# Antibody Fv variants against a branched-chain amino acid permease protein

The site posed a problem of mixed chemistry: a binder had to cover hydrophobic side chains on helices, strands and loops while accommodating the arginines, lysine and glutamates among them. The target was a branched-chain amino acid transport system permease protein from Alphaproteobacteria, possibly a single domain of it. All structures and binding outcomes were computed rather than measured.

Target sequence: MVYKIDADADRQYIEEFRKMPIGAHSPGLQRVLTIMRLDRGGDQYILVCRKLFEEYVIGKMPPDRDDPIEIEDDMVFATREEAEWEMFCRRWREHTGESINRPFGDE

Starting Fv: VH: EVQLVQSGAEVKKPGESLKISCKGSGYTFTDFLIGWVRQMPGKGLEWMGIIDLKKSLTRYSPSFQGQVTISADKSITTAYLQWSSLKASDTAMYYCARVKLIPDRLIMELWGQGTLVTVSS VL: DIVMTQTPLSSPVTLGQPASISCRSSQSLKVFQGINFLSWLQQRPGQPPRLLIYEASNRASGVPDRFSGSGAGTDFTLKISRVEAEDVGVYYCMQYLQPPLTFGGGTKVEIK

A model of the two together, with the target as the first chain:
């Protein structure tokens, strides 16, 4: 049986990821991220550098790698961590049906 | 045939200027970035900086900011590394590398043969 | 800066035997997509560096399958399953997650 992300049982991992999107993650968060990374034969979120190391936007990697990447240039992130948080929130919504209403930050 | 060919070895004195070159051929030059790497005699590798030709963007390692100039001439598919005033401590091998950005990952897949710069009195 | 630490400094091996090189980063190189922003380079004596492995485990074009990369996060390993004479040289790991791009100090592989 493939593990399914549960908005109630896995809720604690939202804040863990928010505090450290890139870092040493607990086994529970690692499991959540592994499920979020699975190829479902559809959209895969990627980061695209608009300015190397200074400006990031989110794109959708098409199923055929020869097709153009679909860029969402209305949201520009100053750091990779901010963009990682947005991608996590999108995957959480996709897997649980629940939106996360917390912006990236230390609070 | 895809390659990077660097200019020949240089013997210079402290205080002299120098501009070394890295010519790309066999590919669309502006589709990639060019990185510069220093290797001091008997030492490891040090990233100096990188130039993105499409966006006209250059990024330097802090250790090299203000010490060198990275530039390019797209019309002759050539990148440059330039010093206005050489020091003896600039004696090293200098490599250029072609860098593929996919789309946020840097892959230094092709390297030039190196240019030995010797700076001595 | 992300510090890259390689061990051992020197790895003398008998021809046909395996070699294993470790690289540790001062912070995680693994991003949301699961990609590790780490490359391995080979520098044969008197030659420029050559890309062996990118994204921790992907062999670059033309690299023999006796070279393999593994690891994630902060701990990475390059393995040569059966060392050949042409594998003599210095091996470097490099992180490309954030500037400045940084290299490990190198590991010399040599035949004993």
């Amino acid at each position: 049986m493939v593990y399914k992300i549960d908005a109630d049982a896995d809720r604690q991992y939202i804040e863990e990821f928010r505090k450290m999107p890139i870092g040493a993650h607990s086994p529970g968060l690692q499991r959540v991220l592994t499920i979020m990374r699975l190829d479902r034969g559809g959209d895969q979120y990627i980061l695209v550098c608009r300015k190397l190391f200074e400006e990031y936007v989110i794109g959708k990697m098409p199923p055929d790698r020869d097709d153009p990447i679909e860029i969402e240039d209305d949201m520009v992130f100053a750091t990779r961590e901010e963009a990682e948080w947005e991608m996590f929130c999108r995957r959480w919504r996709e897997h649980t049906g629940e939106s996360i209403n917390r912006p990236f930050g230390d609070e | 045939e895809v390659q990077l060919v660097q200019s020949g070895a240089e013997v210079k004195k402290p205080g002299e200027s120098l501009k070394i070159s890295c010519k790309g051929s066999g590919y669309t030059f502006t589709d990639f970035l060019i990185g510069w790497v220093r290797q001091m005699p008997g030492k490891g590798l040090e990233w100096m900086g990188i130039i993105d030709l499409k966006k006209s963007l250059t990024r330097y390692s802090p250790s090299f900011q203000g010490q060198v100039t990275i530039s390019a001439d797209k019309s002759i598919t050539t990148a440059y590394l330039q010093w206005s005033s050489l020091k003896a401590s600039d004696t090293a091998m200098y490599y250029c590398a072609r860098v593929k950005l996919i789309p946020d990952r840097l892959i230094m897949e092709l390297w030039g043969q190196g240019t030995l710069v010797t700076v001595s009195s | 800066d992300i510090v890259m630490t390689q061990t051992p400094l020197s790895s003398p091996v008998t021809l046909g035997q395996p070699a294993s090189i470790s690289c540790r980063s001062s912070q995680s190189l693994k991003v949301f997509q699961g990609i590790n922003f780490l490359s391995w380079l080979q520098q044969r004596p008197g030659q420029p560096p050559r890309l062996l492995i990118y994204e921790a485990s992907n062999r670059a074009s033309g690299v023999p399958d006796r070279f393999s990369g593994s690891g994630a996060g902060t701990d990475f390993t390059l393995k040569i399953s059966r060392v050949e004479a042409e594998d003599v040289g210095v091996y470097y790991c490099m992180q490309y997650l954030q500037p400045p791009l940084t290299f490990g100090g190198g590991t010399k592989v040599e035949i004993k």

Numbering is sequential along each chain, not by an antibody scheme. In the starting model, light-chain F32 in CDR-L1 sat among the target's helices. Heavy-chain CDR-H3 lay against the strand around target C49, and heavy-chain D104 and R59 formed salt bridges with target R80 and E54, respectively. Each variant was compared with the parent sequence, meaning the best design at that point.

## 1. Heavy-chain L57→F / light-chain K30→Q

This pair outperformed the starting design in silico and became the parent sequence. In CDR-H2, the phenylalanine rested against target K51, as the leucine had. In CDR-L1, glutamine replaced a positive charge near target R37 and only grazed that residue and I22. Relief of charge repulsion may have helped, but this variant did not separate the two changes.

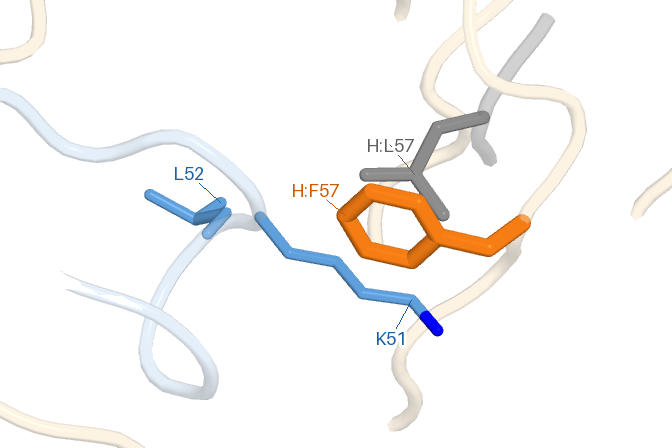
Heavy-chain L57→F beside target K51 and L52, with the old side chain gray, the new one orange and target residues blue. In every panel, a dashed line is a polar contact in that particular model; some don't hold up in repeat predictions, and the text doesn't count them.

## 2. Light-chain S28→T / L101→T

The double threonine variant underperformed by a wide margin in silico and was dropped. In the parent sequence, light-chain S28 met target G23, and L101 in CDR-L3 met target F53. The variant could not be placed reliably, so crowding at the glycine and poorer cover of the aromatic ring remained conjectures.

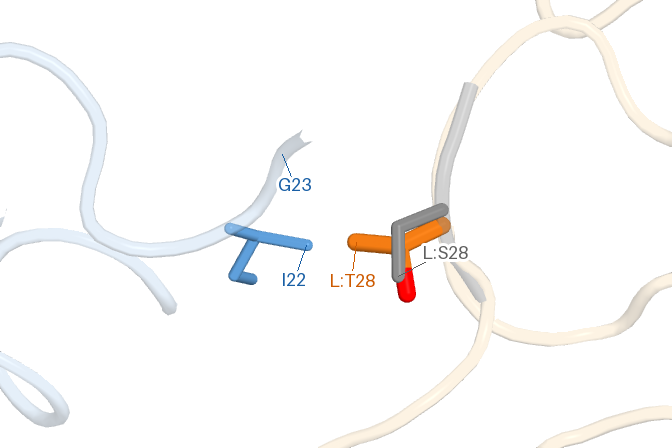
Light-chain S28→T, overlaid on the parent pose, near target I22 and G23.

## 3. Light-chain V31→A

Alanine here underperformed and was not kept. The backbone hydrogen bond to target R37 survived, but the valine's packing against target R80 disappeared. That packing probably mattered, since a new backbone hydrogen bond between heavy-chain D104 and target R80 did not make up for it.

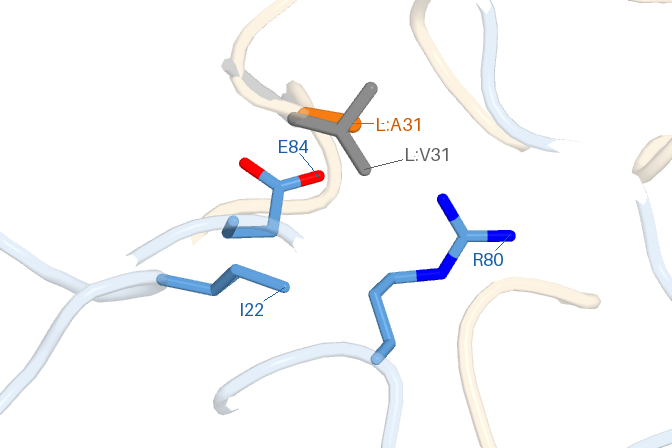
Light-chain V31→A with target I22, R80 and E84.

## 4. Heavy-chain F57→M / D104→G

Together these changes underperformed badly, and the parent sequence stood. No dependable binding geometry emerged. Methionine replaced the ring against target K51, while glycine removed the CDR-H3 side chain that touched target L47 and paired with R80. The missing salt bridge or a more flexible loop could have contributed, but neither change was tested alone.

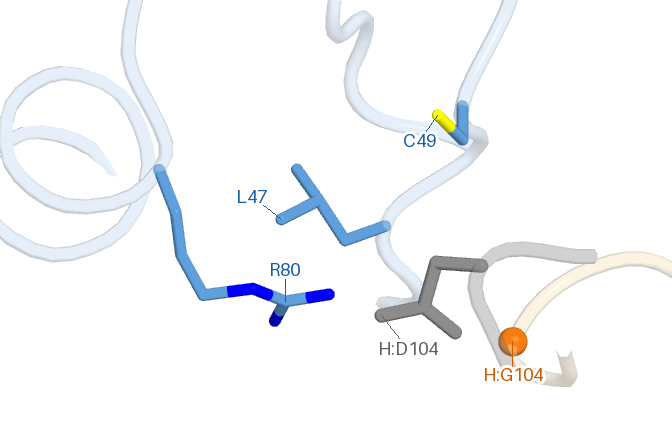
Heavy-chain D104→G, superimposed on the parent pose, with target L47, C49 and R80.

## 5. Light-chain F32→W

Tryptophan greatly underperformed phenylalanine in silico and was rejected. The phenylalanine had occupied a pocket lined by target F17, L33, M36, M87, F88 and R91. Tryptophan stayed there and also pressed against target R37 and E84, but lost F88, and neighboring light-chain V31 lost its backbone hydrogen bond to target R37. The larger ring seemed to fit only by disturbing the loop.

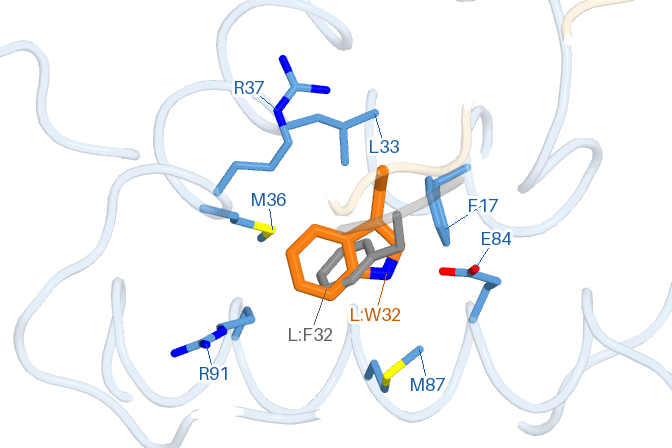
Light-chain F32→W among target F17, L33, M36, R37, E84, M87 and R91.

## 6. Light-chain V31→R

With arginine at this position, the variant underperformed severely and was discarded. Its placement on the target was uncertain. The valine had lain against target R80 and bonded through its backbone to R37, so a long, positive side chain plausibly met both crowding and repulsion. Taken with the alanine result, this suggested a preference for a medium-sized nonpolar residue.

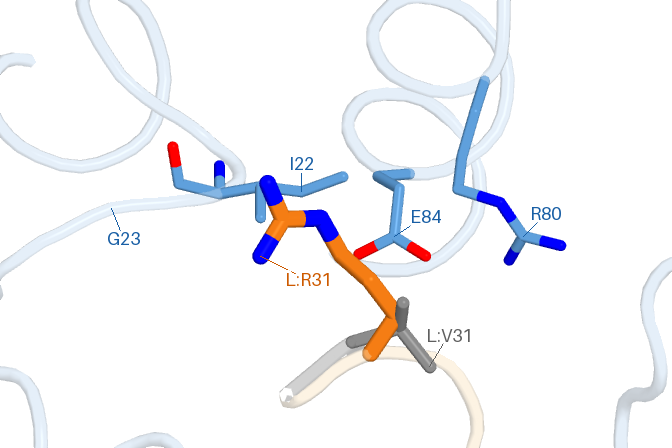
Light-chain V31→R, laid onto the parent pose, near target I22, G23, R80 and E84.

## 7. Heavy-chain F57→Y / D104→Y

The two tyrosines underperformed heavily and were not retained. One added a hydroxyl to the ring beside target K51, and the other put a bulky neutral ring in place of the partner of target R80. Without a trustworthy model of the complex, the loss could not be traced to either.

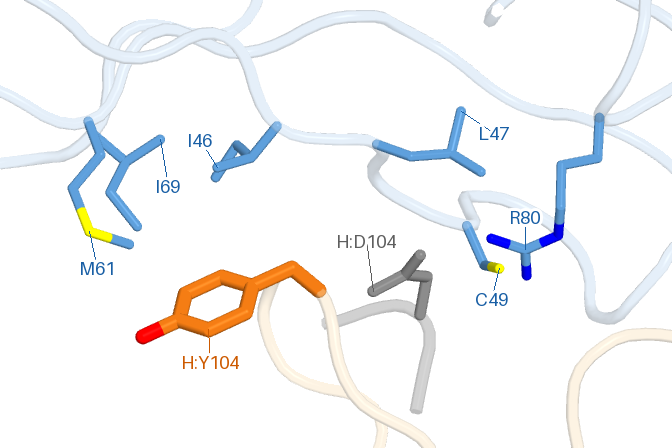
Heavy-chain D104→Y with target I46, L47, C49, M61, I69 and R80.

## 8. Heavy-chain D104→V / light-chain F32→K

This combination greatly underperformed in silico, leaving the parent sequence unchanged. The prediction gave no reliable arrangement of the complex. In the parent geometry, valine would forfeit the salt bridge to target R80, and lysine would carry a charge into a largely hydrophobic pocket. Either could have been costly.

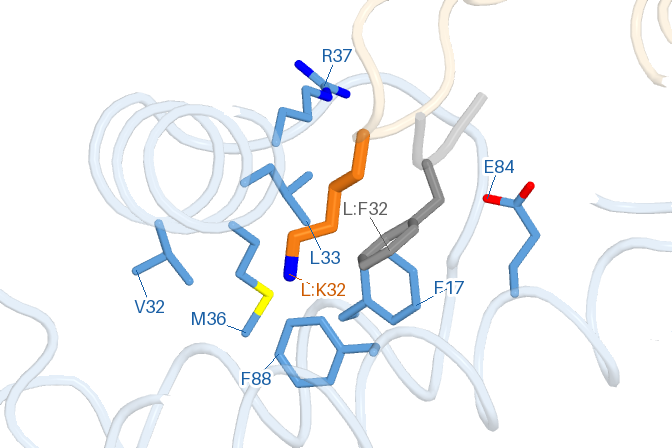
Light-chain F32→K, overlaid on the parent pose, among target F17, V32, L33, M36, R37, E84 and F88.

## 9. Light-chain F32→L

Leucine outperformed phenylalanine in silico and was carried forward. It preserved the backbone hydrogen bonds to target R37 and E84 and the packing against F17, M87 and F88, while giving up L33, M36 and R91. A smaller hydrophobic side chain may have let the loop settle more comfortably. As with tryptophan, fit appeared to matter more than bulk.

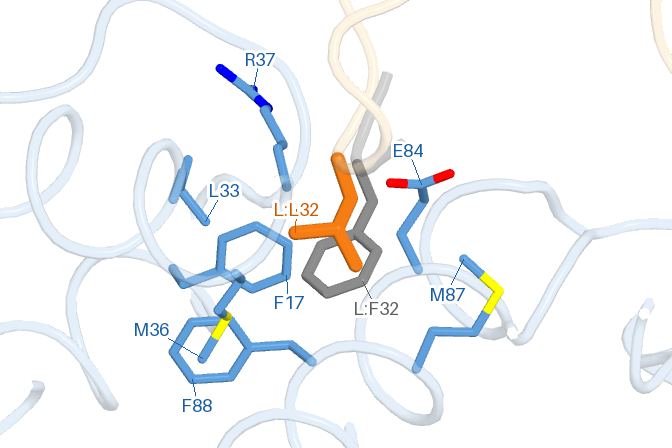
Light-chain F32→L among target F17, L33, M36, R37, E84, M87 and F88.

## 10. Light-chain Q30→K

Restoring the starting lysine underperformed by a large margin, so glutamine stayed. The glutamine had only brushed target I22 and R37, whereas lysine returned a positive charge to the vicinity of R37. Light-chain Q33 also gained contact with target I46. Repulsion was a plausible cause of the loss in this sequence background.

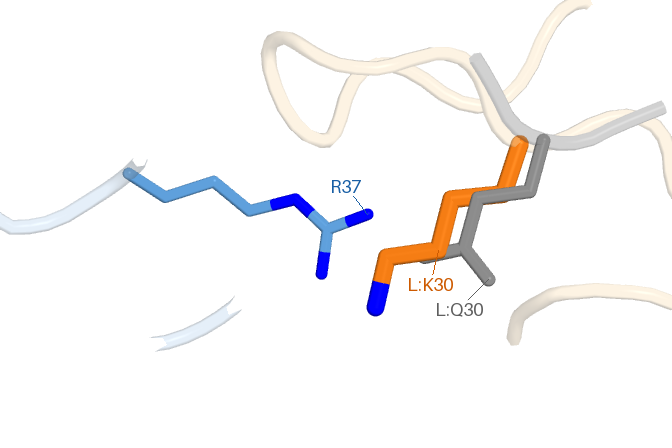
Light-chain Q30→K beside target R37.

## 11. Heavy-chain L101→T

This CDR-H3 change underperformed sharply and was set aside. Leucine had rested on target C49, but threonine held no consistent contact. The backbone hydrogen bond between heavy-chain P103 and target C49 also vanished, as did packing of heavy-chain R59 on target F53 and light-chain V31 on target R80. New contacts from heavy-chain D104 and L106 did not compensate. The leucine probably helped hold the loop against the strand.

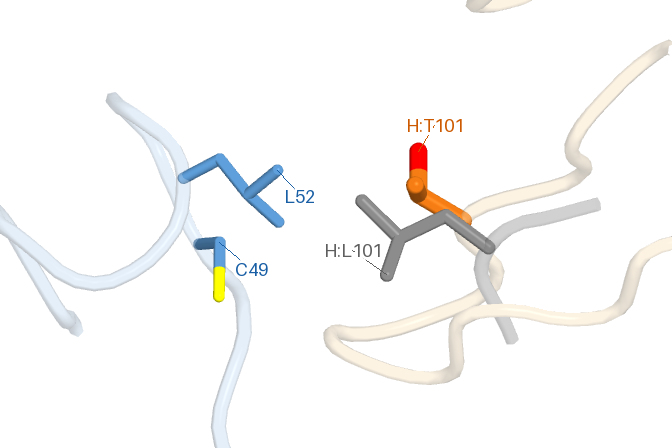
Heavy-chain L101→T with target C49 and L52.

## 12. Light-chain Y96→E

Glutamate roughly matched the parent sequence in silico and was not adopted. Both side chains at this CDR-L3 position made only glancing contact with target F53, which exchanged heavy-chain R59 for heavy-chain L106 as a packing partner. Such a peripheral location could explain why a large chemical change was tolerated.

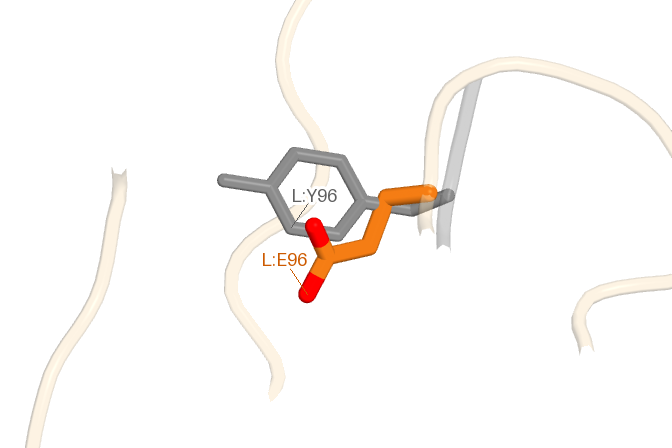
Light-chain Y96→E, with no target residue close enough to be drawn.

## 13. Light-chain Q33→W

The tryptophan variant underperformed severely and went no further. Glutamine had lightly touched target R37 and I46, whereas tryptophan lay against Y45, M87 and R91. The contacts did not explain the loss, since the packing at this position had increased.

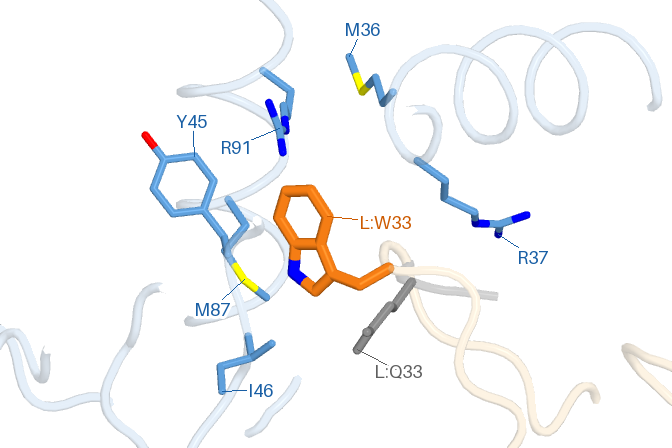
Light-chain Q33→W with target M36, R37, Y45, I46, M87 and R91.

## 14. Heavy-chain P103→F

Phenylalanine outperformed proline in silico and entered the parent sequence. It kept the contact with target V48 and the backbone hydrogen bond with C49, and extended to I46 and I69. Elsewhere, light-chain Q33 gained a hydrogen bond to the backbone of target Y45, and light-chain L97 met target R80. The ring likely helped by covering a hydrophobic patch beyond proline's reach.

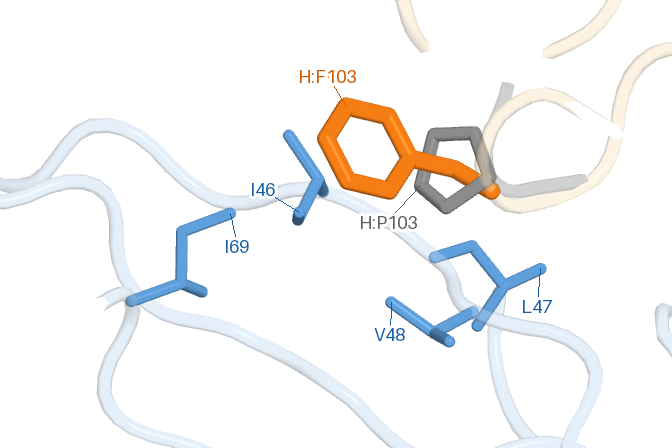
Heavy-chain P103→F with target I46, L47, V48 and I69.

## 15. Heavy-chain D104→S / light-chain G34→D

These changes underperformed as a pair, and neither was kept. Serine hydrogen-bonded to the backbone of target L47 but lost the salt bridge to R80. The new light-chain aspartate leaned on target R37, which glycine had scarcely reached. CDR-L1 packing shifted, and the hydrogen bonds from heavy-chain K55 to target C49 and from light-chain Q33 to target Y45 disappeared. The lost polar contacts may have outweighed the gains, though neither change could be singled out.

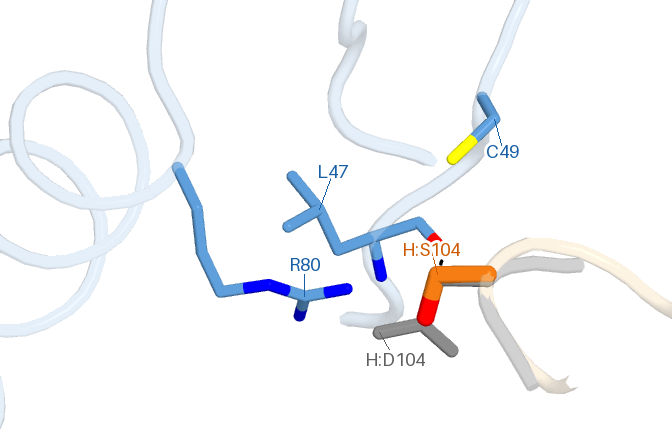
Heavy-chain D104→S with target L47, C49 and R80.

## 16. Light-chain Q30→K

This time lysine performed about level with the parent sequence, which kept its glutamine. Both residues lay against target R37, and lysine again brought like charges together. The only sequence difference from variant 10 was heavy-chain F103, so the cost of lysine appeared to depend on the rest of the interface. The contacts did not show why.

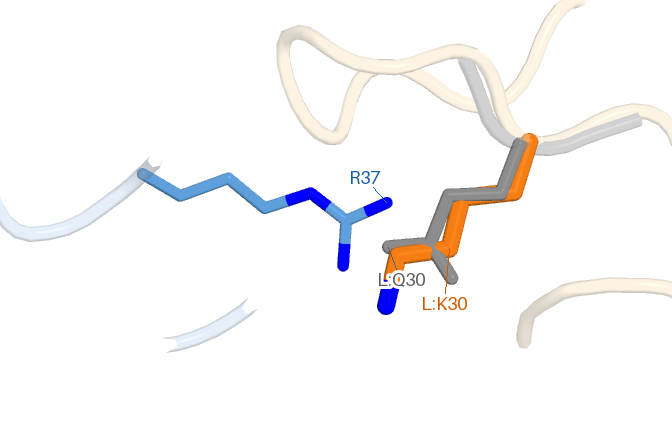
Light-chain Q30→K next to target R37.

## The resulting design

Variant 14 was the best overall and far outperformed the starting design in silico, with a confidently predicted interface. It carried heavy-chain L57→F / P103→F and light-chain K30→Q / F32→L.

Final Fv: VH: EVQLVQSGAEVKKPGESLKISCKGSGYTFTDFLIGWVRQMPGKGLEWMGIIDLKKSFTRYSPSFQGQVTISADKSITTAYLQWSSLKASDTAMYYCARVKLIFDRLIMELWGQGTLVTVSS VL: DIVMTQTPLSSPVTLGQPASISCRSSQSLQVLQGINFLSWLQQRPGQPPRLLIYEASNRASGVPDRFSGSGAGTDFTLKISRVEAEDVGVYYCMQYLQPPLTFGGGTKVEIK

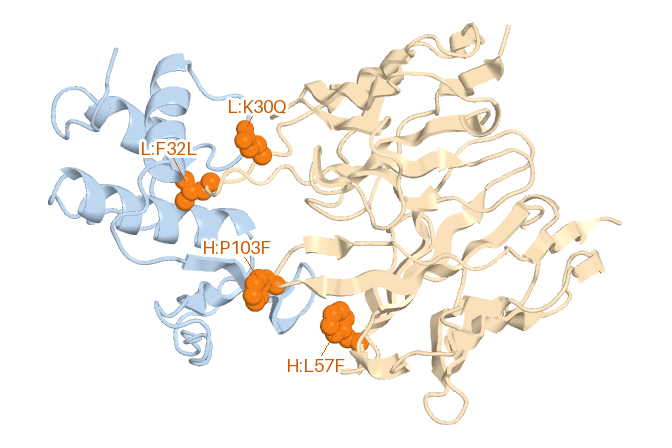
The whole final complex, with the target pale blue, the binder pale orange and side chains that differ from the start as orange spheres.

## What the predictions favored

At the target's helices, the predictions favored moderately sized hydrophobic residues in CDR-L1, with their backbone hydrogen bonds intact: light-chain V31 against target R80, and light-chain L32 against target F17, M87 and F88. Neutral glutamine was the safer choice at light-chain 30, although lysine was tolerated in one background.

Along the strand, they favored leucine at heavy-chain 101 and phenylalanine at heavy-chain 103, the latter covering target I46, V48 and I69 while its backbone paired with C49. Heavy-chain D104 seemed worth keeping opposite target R80, since every variant lacking it underperformed, though each carried a second change. Around target K51 to E54, the best model retained hydrophobic packing from heavy-chain I50, F57 and L106 and light-chain P99 and L101, plus the heavy-chain R59 salt bridge.

The predictions argued against tryptophan at light-chain 32 or 33, alanine or arginine at light-chain 31, and threonine at heavy-chain 101.